Biochemist: How does an antibody grip a surface that mixes charged side chains, amides and exposed backbone, all of which must give up water to meet a partner? The surface belongs to beta-L-arabinobiosidase (HypBA2) from Bifidobacterium longum subsp. longum.

Target: TNVDSASKSTTNVAKDADVTGTTYAEKDTNYPAKNAVDGKTVMESFWGTKGSENKTDTLNIKFKDGKQKIDDIRLYFYQSSSSQTISGYAEPANYKLEYQKDDGTWAPIADQVRTPNYAGANYNRIQFTPVETTTIRVTFTPQAGMAVGVKEIEAYNT

Starting Fv: VH: QVQLVQSGAEVKKPGASVKVSCKAFGYTFTDYYLHWVRQAPGQGLEWVGWINPNRGDTIYAQKFQGRVTMTRDTSISTAYMELSRLRSDDTAVYYCARDYSGWEPYYFDYWGQGTMVTVSS VL: DIQMTQSPSSVSASVGDRVTIACRASQSISSYLNWYQQRPGKAPQLLIYYASRLQSGVPSRFSGSGSGTDFTLTINSLQPEDFATYYCQQYYDYPWTFGGGTKLEIK

Predicted starting complex, target first:
């Protein structure tokens, strides 16, 4: 099918992405990085950083269909509750979005508008000036004493 | 008309604590992170940490971990930095500074006027 | 911690001159670098973010460039109000760190 490059798309290009560049997954892991790109936003399908000794951890998303034009990222965080057996997770204190340039170096995604403008407990939408890239990465700074769980990252050209 | 107004100068002895306030005007206080940055006399700038005024969570530079506490009172749009077990090398001007968008990019678009804290025996 | 090294520590220049101030990071910080101006007795003020983006209201004679570890701030056609101390600041990784400053003095 010939996709019109001027048309907006409802296709999540991050689904089933290669996540092997991700810096950490829980040891013996129930919460591997692939859970962040499996198309499921339900609470038990998330990438978790519990047990990481890193100050920050990075989720690396290499698009399966190669170079994509994107302008819209959606992040869904897992948050532990008193009624859940999966403890120690909260939305990150902060997150940083980057794309990979053609020469293999990384650049910040510029001109972001975040909704909400802080890391929301679940859903976060980040709109920006379009970039063309094969790979994005998101670096998470956890809240003190907590780990980060990412239920899903999605990427669109809207 | 964004403005950050800080409490007045303090003189303290070694071992004491100091609590500096920073009152925000002209914007929605809970929408932006507040940072604390200090500058010893004749020296450069040193980041101390930040607070998310909405949630109250904080990140401190490791150097200050265990001695600094950052809090806020959202009802009066005021942030606080308390530094305990003061030493002579804590003598500095302490600034509060607003993070532009609260999340990205991270830069300080408005600064308080600074609070001089002098620690001497 | 990421060390930020500025050079020169001071520079003497005349109104109308072009000045370049360098900032080097001890590891790659991508483009996560800001530049601030601080006049004596005043709080710093943002000039440039993301290494090269001018803050609103900053004159076009200021420009920033670089990525990775090497960054520059350039001031074209110096004006009297530009005599101040300039700081770079990285926000790639905690703690945020500043360069040691470059004092720009009138010749």
């Amino acid at each position: 099918t010939n996709v019109d490059s001027a048309s907006k798309s409802t296709t999540n290009v991050a689904k089933d992405a290669d996540v092997t560049g991700t810096t950490y997954a829980e040891k013996d892991t129930n919460y591997p990085a692939k859970n962040a790109v499996d198309g499921k936003t339900v609470m038990e399908s998330f990438w978790g950083t519990k047990g990481s000794e890193n100050k920050t951890d990075t989720l690396n998303i290499k698009f399966k269909d190669g170079k994509q034009k994107i302008d819209d990222i959606r992040l869904y965080f897992y948050q532990s509750s008193s009624s859940q057996t999966i403890s120690g997770y909260a939305e990150p204190a902060n997150y940083k979005l980057e794309y990979q340039k053609d020469d293999g170096t990384w650049a910040p995604i510029a001109d972001q508008v975040r909704t909400p403008n802080y890391a929301g407990a679940n859903y976060n939408r980040i709109q920006f000036t379009p970039v063309e890239t094969t790979t994005i990465r998101v670096t998470f700074t956890p809240q003190a004493g907590m780990a980060v769980g990412v239920k899903e990252i999605e990427a669109y050209n809207t | 008309q964004v403005q950050l107004v800080q409490s007045g100068a303090e003189v303290k002895k070694p071992g004491a604590s100091v609590k500096v306030s920073c009152k925000a005007f002209g914007y929605t206080f809970t929408d932006y992170y507040l940072h604390w940055v200090r500058q010893a006399p004749g020296q450069g700038l040193e980041w101390v940490g930040w607070i998310n005024p909405n949630r109250g969570d904080t990140i401190y530079a490791q150097k200050f971990q265990g001695r600094v506490t950052m809090t806020r009172d959202t009802s009066i749009s005021t942030a606080y930095m308390e530094l305990s077990r003061l030493r002579s090398d804590d003598t500095a001007v302490y600034y509060c500074a607003r993070d532009y968008s609260g999340w990205e990019p991270y830069y300080f678009d408005y600064w308080g006027q600074g609070t001089m804290v002098t620690v001497s025996s | 911690d990421i060390q930020m090294t500025q050079s020169p520590s001071s520079v003497s220049a005349s109104v109308g001159d072009r000045v370049t101030i360098a900032c080097r990071a001890s590891q790659s910080i991508s483009s996560y670098l800001n530049w601030y101006q601080q006049r004596p007795g005043k709080a710093p003020q943002l000039l440039i973010y993301y290494a090269s983006r001018l803050q609103s209201g900053v004159p076009s004679r200021f420009s920033g460039s670089g990525s990775g570890t090497d960054f520059t701030l350039t001031i074209n056609s110096l004006q009297p109000e530009d005599f101040a101390t300039y700081y770079c600041q990285q926000y790639y990784d905690y703690p945020w760190t500043f360069g040691g400053g470059t004092k720009l003095e009138i010749k």

Structural biologist: Every structure and outcome here is a computational estimate, and none has been measured. Numbering runs sequentially along each chain. HC and LC mark the antibody's heavy and light chains, and unmarked residues belong to the target.

Biochemist: What does LC Y92W do?

Structural biologist: The tyrosine, in CDR-L3, lies against target Lys96 and hydrogen-bonds to it through its own backbone. The mutant is predicted to bind worse than the starting design, which stays. No reliable binding geometry emerges, so crowding by the larger indole is only a guess.

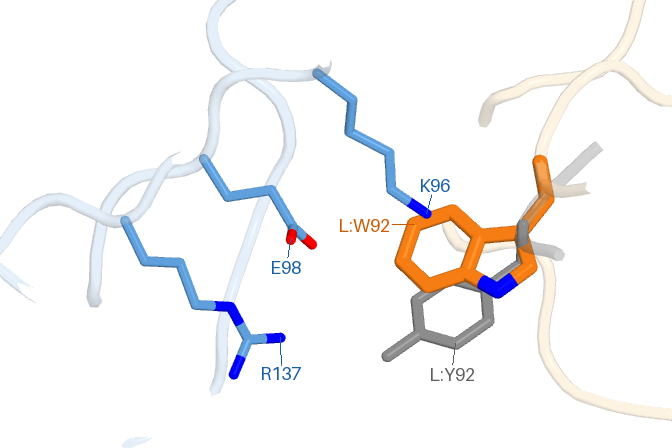
LC Y92W near target Lys96, Glu98 and Arg137, with the old side chain gray, the new one orange and target residues blue. The close-ups each come from a single predicted structure, whose polar contacts are dashed; the text counts only contacts that most of the models share.

Biochemist: And LC Y50A, in CDR-L2?

Structural biologist: That ring rests on Pro108 and Ala110. Removing it is predicted to be beneficial, making this the running best. Alanine has no lasting contact, but HC Tyr33 and HC Trp50 settle against Asn94, and HC Trp103 trades Asn117 for Asp111. The gain may come from this heavy-chain adjustment.

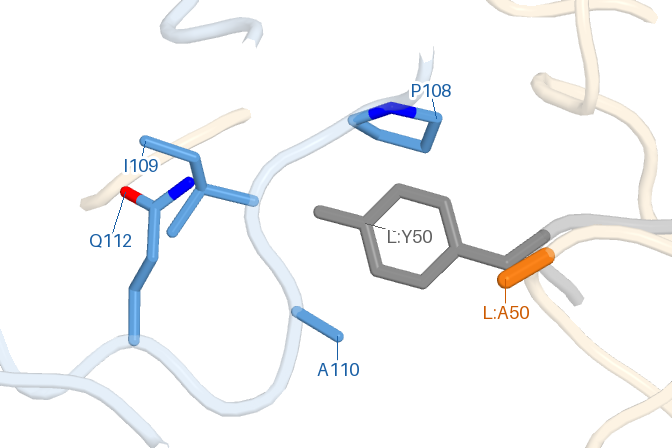
LC Y50A beside target Pro108 and Ala110.

Biochemist: What about HC W50A + D57L?

Structural biologist: In CDR-H2, the tryptophan covers Ala93 and Asn94, while the aspartate meets Gln143. The modelled interface deteriorates sharply, and the pair is dropped. The antibody can no longer be placed with confidence. Losing a broad aromatic face could be responsible, as could putting leucine beside a polar amide.

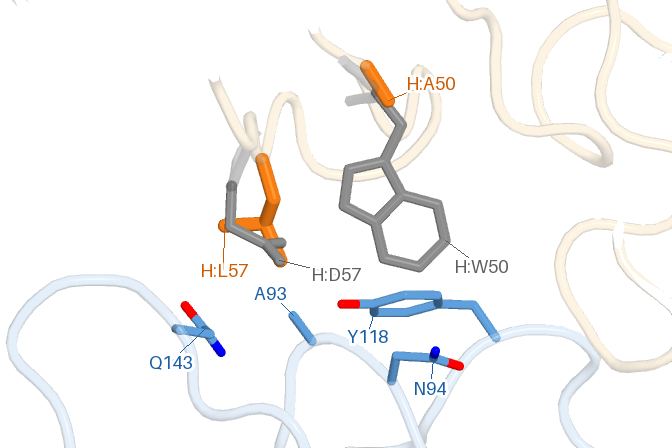
HC W50A + D57L near target Ala93, Asn94 and Gln143.

Biochemist: How does LC S31D + A50Y fare?

Structural biologist: The CDR-L1 serine touches Pro108, and the alanine has no steady partner. This mutant is predicted to bind slightly better and becomes the running best. The restored tyrosine covers Pro108 and Ala110 again, while aspartate only grazes Pro108. HC Arg55 slips off Gln143, and HC Ile59 off Thr141. Neither substitution can be credited alone.

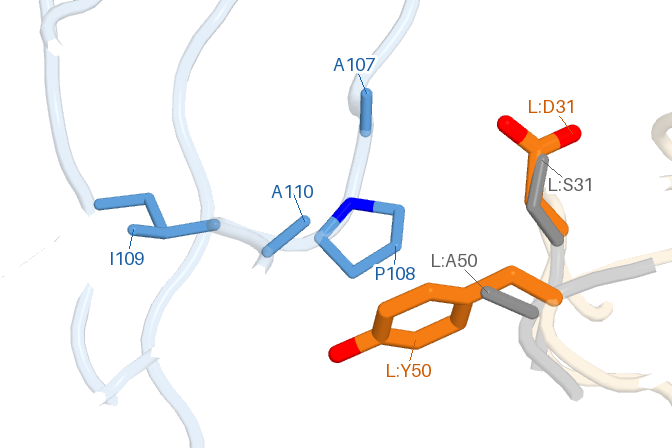
LC S31D + A50Y beside target Pro108 and Ala110.

Biochemist: What happens with HC N54Y?

Structural biologist: This CDR-H2 asparagine lies against Tyr118 and hydrogen-bonds to it. The substitution is predicted to be neutral and is not kept. Tyrosine preserves the packing without the bond, so its larger surface may roughly repay that loss.

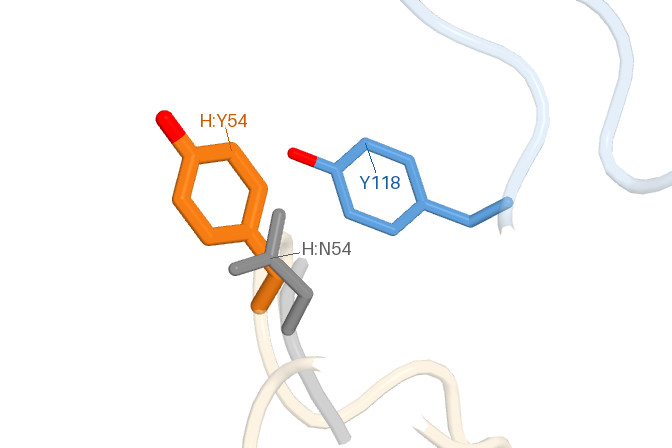
HC N54Y beside target Tyr118.

Biochemist: And HC Y100R, in CDR-H3?

Structural biologist: The tyrosine makes no persistent contact with the target. The modelled interface improves, so arginine is carried forward. It has no steady partner either, leaving the gain unexplained by contacts. An effect on loop shape or longer-range electrostatics is possible.

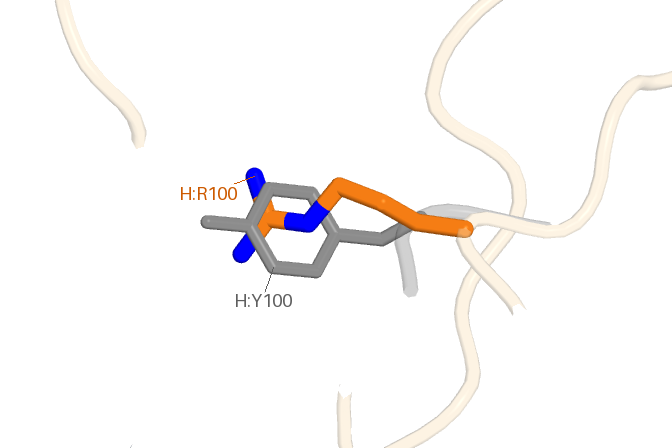
HC Y100R, with no target residue close enough to draw.

Biochemist: What does LC Y91D do?

Structural biologist: This CDR-L3 tyrosine also lacks a regular target partner. The substitution is predicted to be slightly beneficial and joins the running best. Aspartate finds no partner, and HC Trp50 loses its packing against Asn94, so any benefit is presumably indirect.

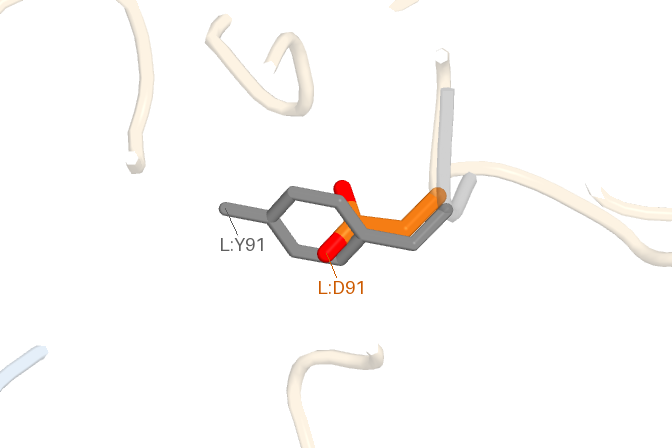
LC Y91D, with no target residue near enough to show.

Biochemist: What about LC D91Y + W96Y?

Structural biologist: Neither CDR-L3 residue consistently touches the target. The mutant is predicted to bind worse and is set aside. The tyrosines also stay unengaged, but heavy-chain contacts shift. HC Tyr33 loses packing against Asn94, and HC Arg55 loses packing against Glu91 and its bond to the Pro92 backbone. New contacts with Gln112 and the Tyr95 backbone apparently fail to compensate.

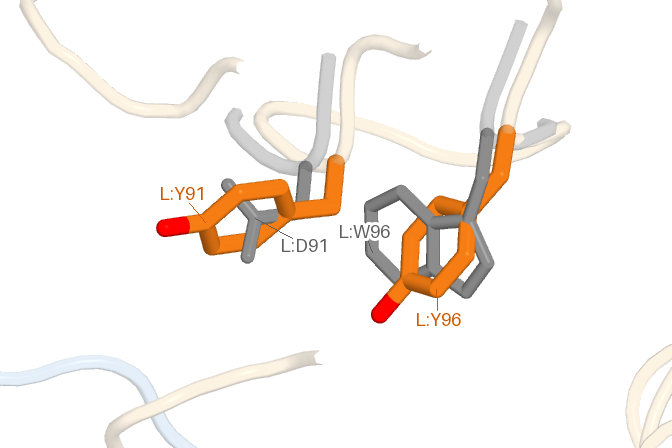
LC D91Y + W96Y, with no target residue within drawing range.

Biochemist: How about HC N54F?

Structural biologist: The asparagine still has its bond and packing with Tyr118. Predicted binding is essentially unchanged, and asparagine stays. Phenylalanine leans on Tyr118 without bonding, while the HC Ser101 backbone gains a bond to Asn117. As with tyrosine, gains and losses seem to cancel.

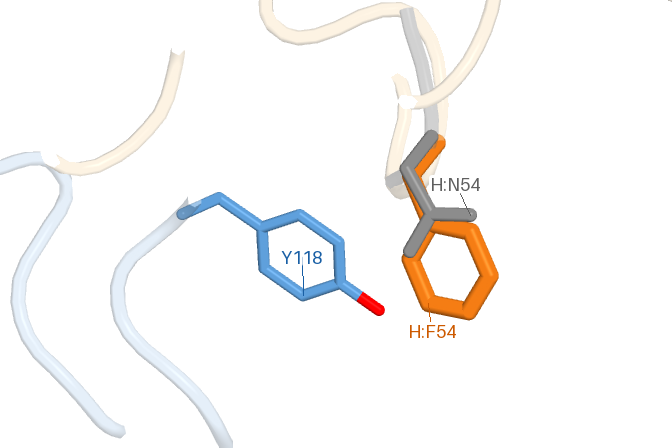
HC N54F beside target Tyr118.

Biochemist: And LC Y50A + D91Y?

Structural biologist: The tyrosine sits on Pro108 and Ala110, and the aspartate has no stable contact. The pair is predicted to be strongly deleterious and is discarded. Neither replacement engages the target, and HC Arg55 again loses its Pro92 bond. Since LC Y50A is favorable earlier and LC Y91D only slightly so, these effects probably depend on the surrounding sequence.

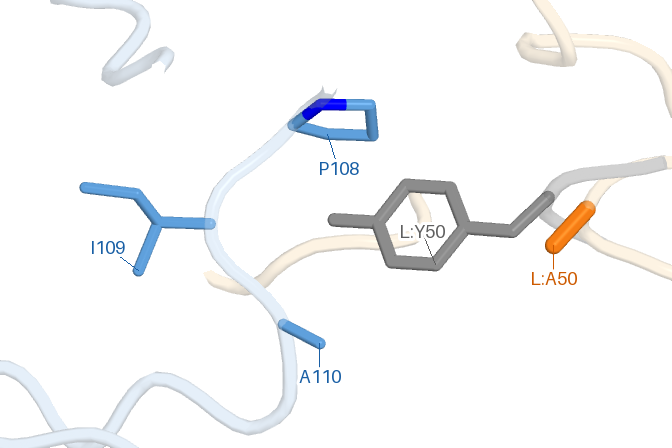
LC Y50A near target Pro108, Ile109 and Ala110.

Biochemist: What comes of HC W103Y + LC Y92S?

Structural biologist: The CDR-H3 tryptophan rests against Arg114, with its backbone bonded to Asn94. The light-chain tyrosine's backbone bonds to Lys96. Here the modelled interface improves, and both substitutions enter the running best. HC Tyr103 hydrogen-bonds to the Gln112 backbone and nestles against Gln112, Arg114 and Asn117, while LC Ser92 keeps the Lys96 bond. A ring with a hydroxyl plausibly suits that polar patch, though the two contributions cannot be separated.

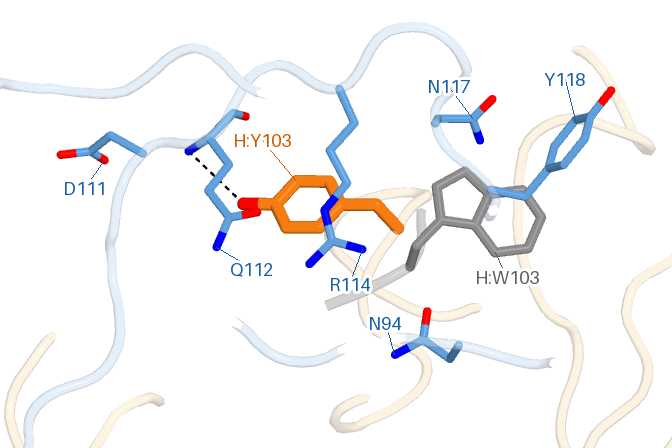
HC W103Y among target Gln112, Arg114 and Asn117.

Biochemist: What about HC N54H + HC Y103W + LC S92Y?

Structural biologist: The outgoing residues contact Tyr118, the Gln112 patch and Lys96, respectively. The combination is predicted to be neutral, so the running best stands. Histidine keeps both the bond and the packing with Tyr118, and LC Tyr92 keeps the backbone bond. Tryptophan lies against Asp111, Gln112 and Val113 without a hydrogen bond. Because the other two substitutions undo a predicted gain, histidine may be compensating.

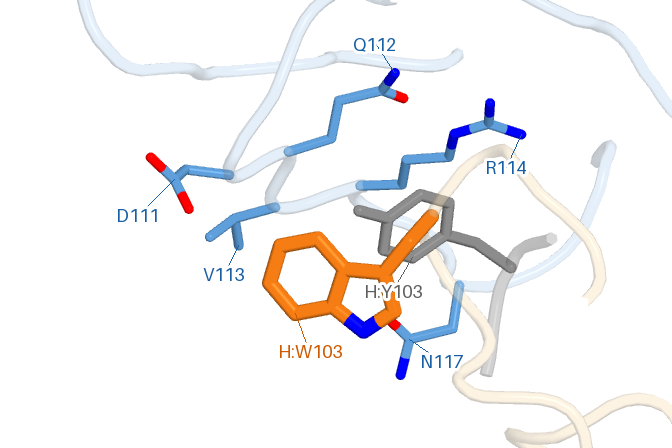
HC Y103W near target Asp111, Gln112 and Val113.

Biochemist: And HC Y33S + N54I + D57H?

Structural biologist: The CDR-H1 tyrosine bonds to Asn94 and the Ala93 backbone, the asparagine bonds to Tyr118, and the aspartate touches Gln143. This mutant is predicted to bind far worse and is not retained. Isoleucine meets Tyr118, histidine touches Glu91 and bonds to Gln143, and the CDR-H1 backbone bonds to Tyr118. However, the tyrosine's bonds vanish, as do those from HC Arg55 to the Pro92 and Ala119 backbones. The lost network probably matters more than its replacement.

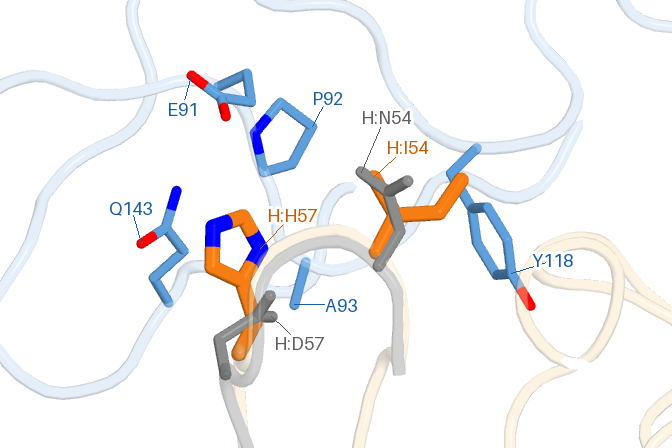
HC N54I + D57H near target Glu91, Tyr118 and Gln143.

Biochemist: How does HC N54Y + HC Y103W + LC S92Y compare?

Structural biologist: Again the outgoing residues hold Tyr118, the Gln112 patch and Lys96. The modelled interface probably deteriorates, and the running best is unchanged. The Lys96 bond survives, but HC Tyr54 only packs against Tyr118, and HC Trp103 against Gln112 and Val113. HC Glu104 also approaches the like-charged Asp111. Repulsion and lost hydrogen bonds may outweigh a new backbone bond between HC Gly102 and Arg114.

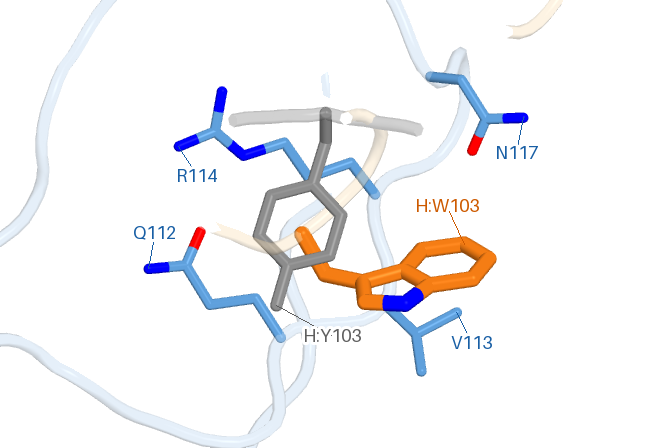
HC Y103W near target Gln112, Val113 and Arg114, with the old binder laid onto the new pose.

Biochemist: What does HC N52F + Y103Q do?

Structural biologist: The CDR-H2 asparagine just brushes Tyr118, while the tyrosine bonds to the Gln112 backbone and packs against Gln112, Arg114 and Asn117. The pair is predicted to be deleterious and is left out. Phenylalanine reaches Tyr118, but HC Asn54 loses its packing there. Glutamine bonds to the Gln112 backbone and Asn117 without reproducing the ring's packing. Hydrogen bonds alone may be insufficient there, although either substitution could be responsible.

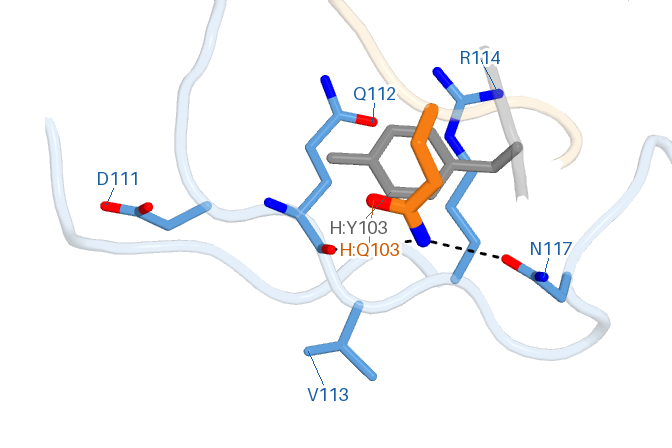
HC Y103Q among target Gln112, Arg114 and Asn117.

Biochemist: Which design comes out best overall?

Structural biologist: The one carrying HC Y100R + W103Y and LC S31D + Y91D + Y92S. It is predicted to bind far better than the start, with a confidently modelled interface.

Its sequence: VH: QVQLVQSGAEVKKPGASVKVSCKAFGYTFTDYYLHWVRQAPGQGLEWVGWINPNRGDTIYAQKFQGRVTMTRDTSISTAYMELSRLRSDDTAVYYCARDRSGYEPYYFDYWGQGTMVTVSS VL: DIQMTQSPSSVSASVGDRVTIACRASQSISDYLNWYQQRPGKAPQLLIYYASRLQSGVPSRFSGSGSGTDFTLTINSLQPEDFATYYCQQDSDYPWTFGGGTKLEIK

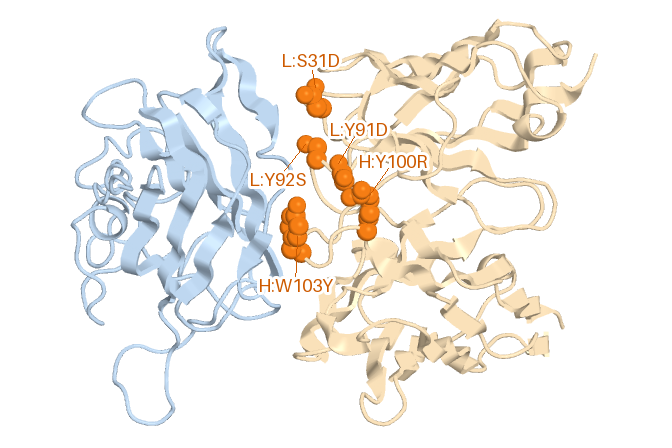
The final complex, with the target pale blue, the binder pale orange and side chains that differ from the start as orange spheres.

Biochemist: So what does this target want from a binder?

Structural biologist: The predictions favor tyrosines that pack against or hydrogen-bond to its polar surface: HC Tyr33 at Ala93 and Asn94, HC Tyr103 at Gln112 and Arg114, HC Tyr106 at Asn94 and Lys96, and LC Tyr32 at Lys96 and Glu98. Salt bridges join HC Arg55 to Glu91, LC Arg53 to Asp111 and LC Asp93 to Lys55, though no mutant tests those bridges or the last two tyrosines directly.

HC position 54 accepts an amide or an aromatic ring against Tyr118. LC position 92 bonds through its backbone, so serine suffices, while tryptophan is disfavored. HC Arg100 and LC Asp91 are favored without steady target contact.

The predictions argue against the combinations that strip the rings from HC positions 33, 50 or 103, and against removing LC Tyr50 and LC Asp91 together. A substitution favored in one sequence needs reassessing once its neighbors change.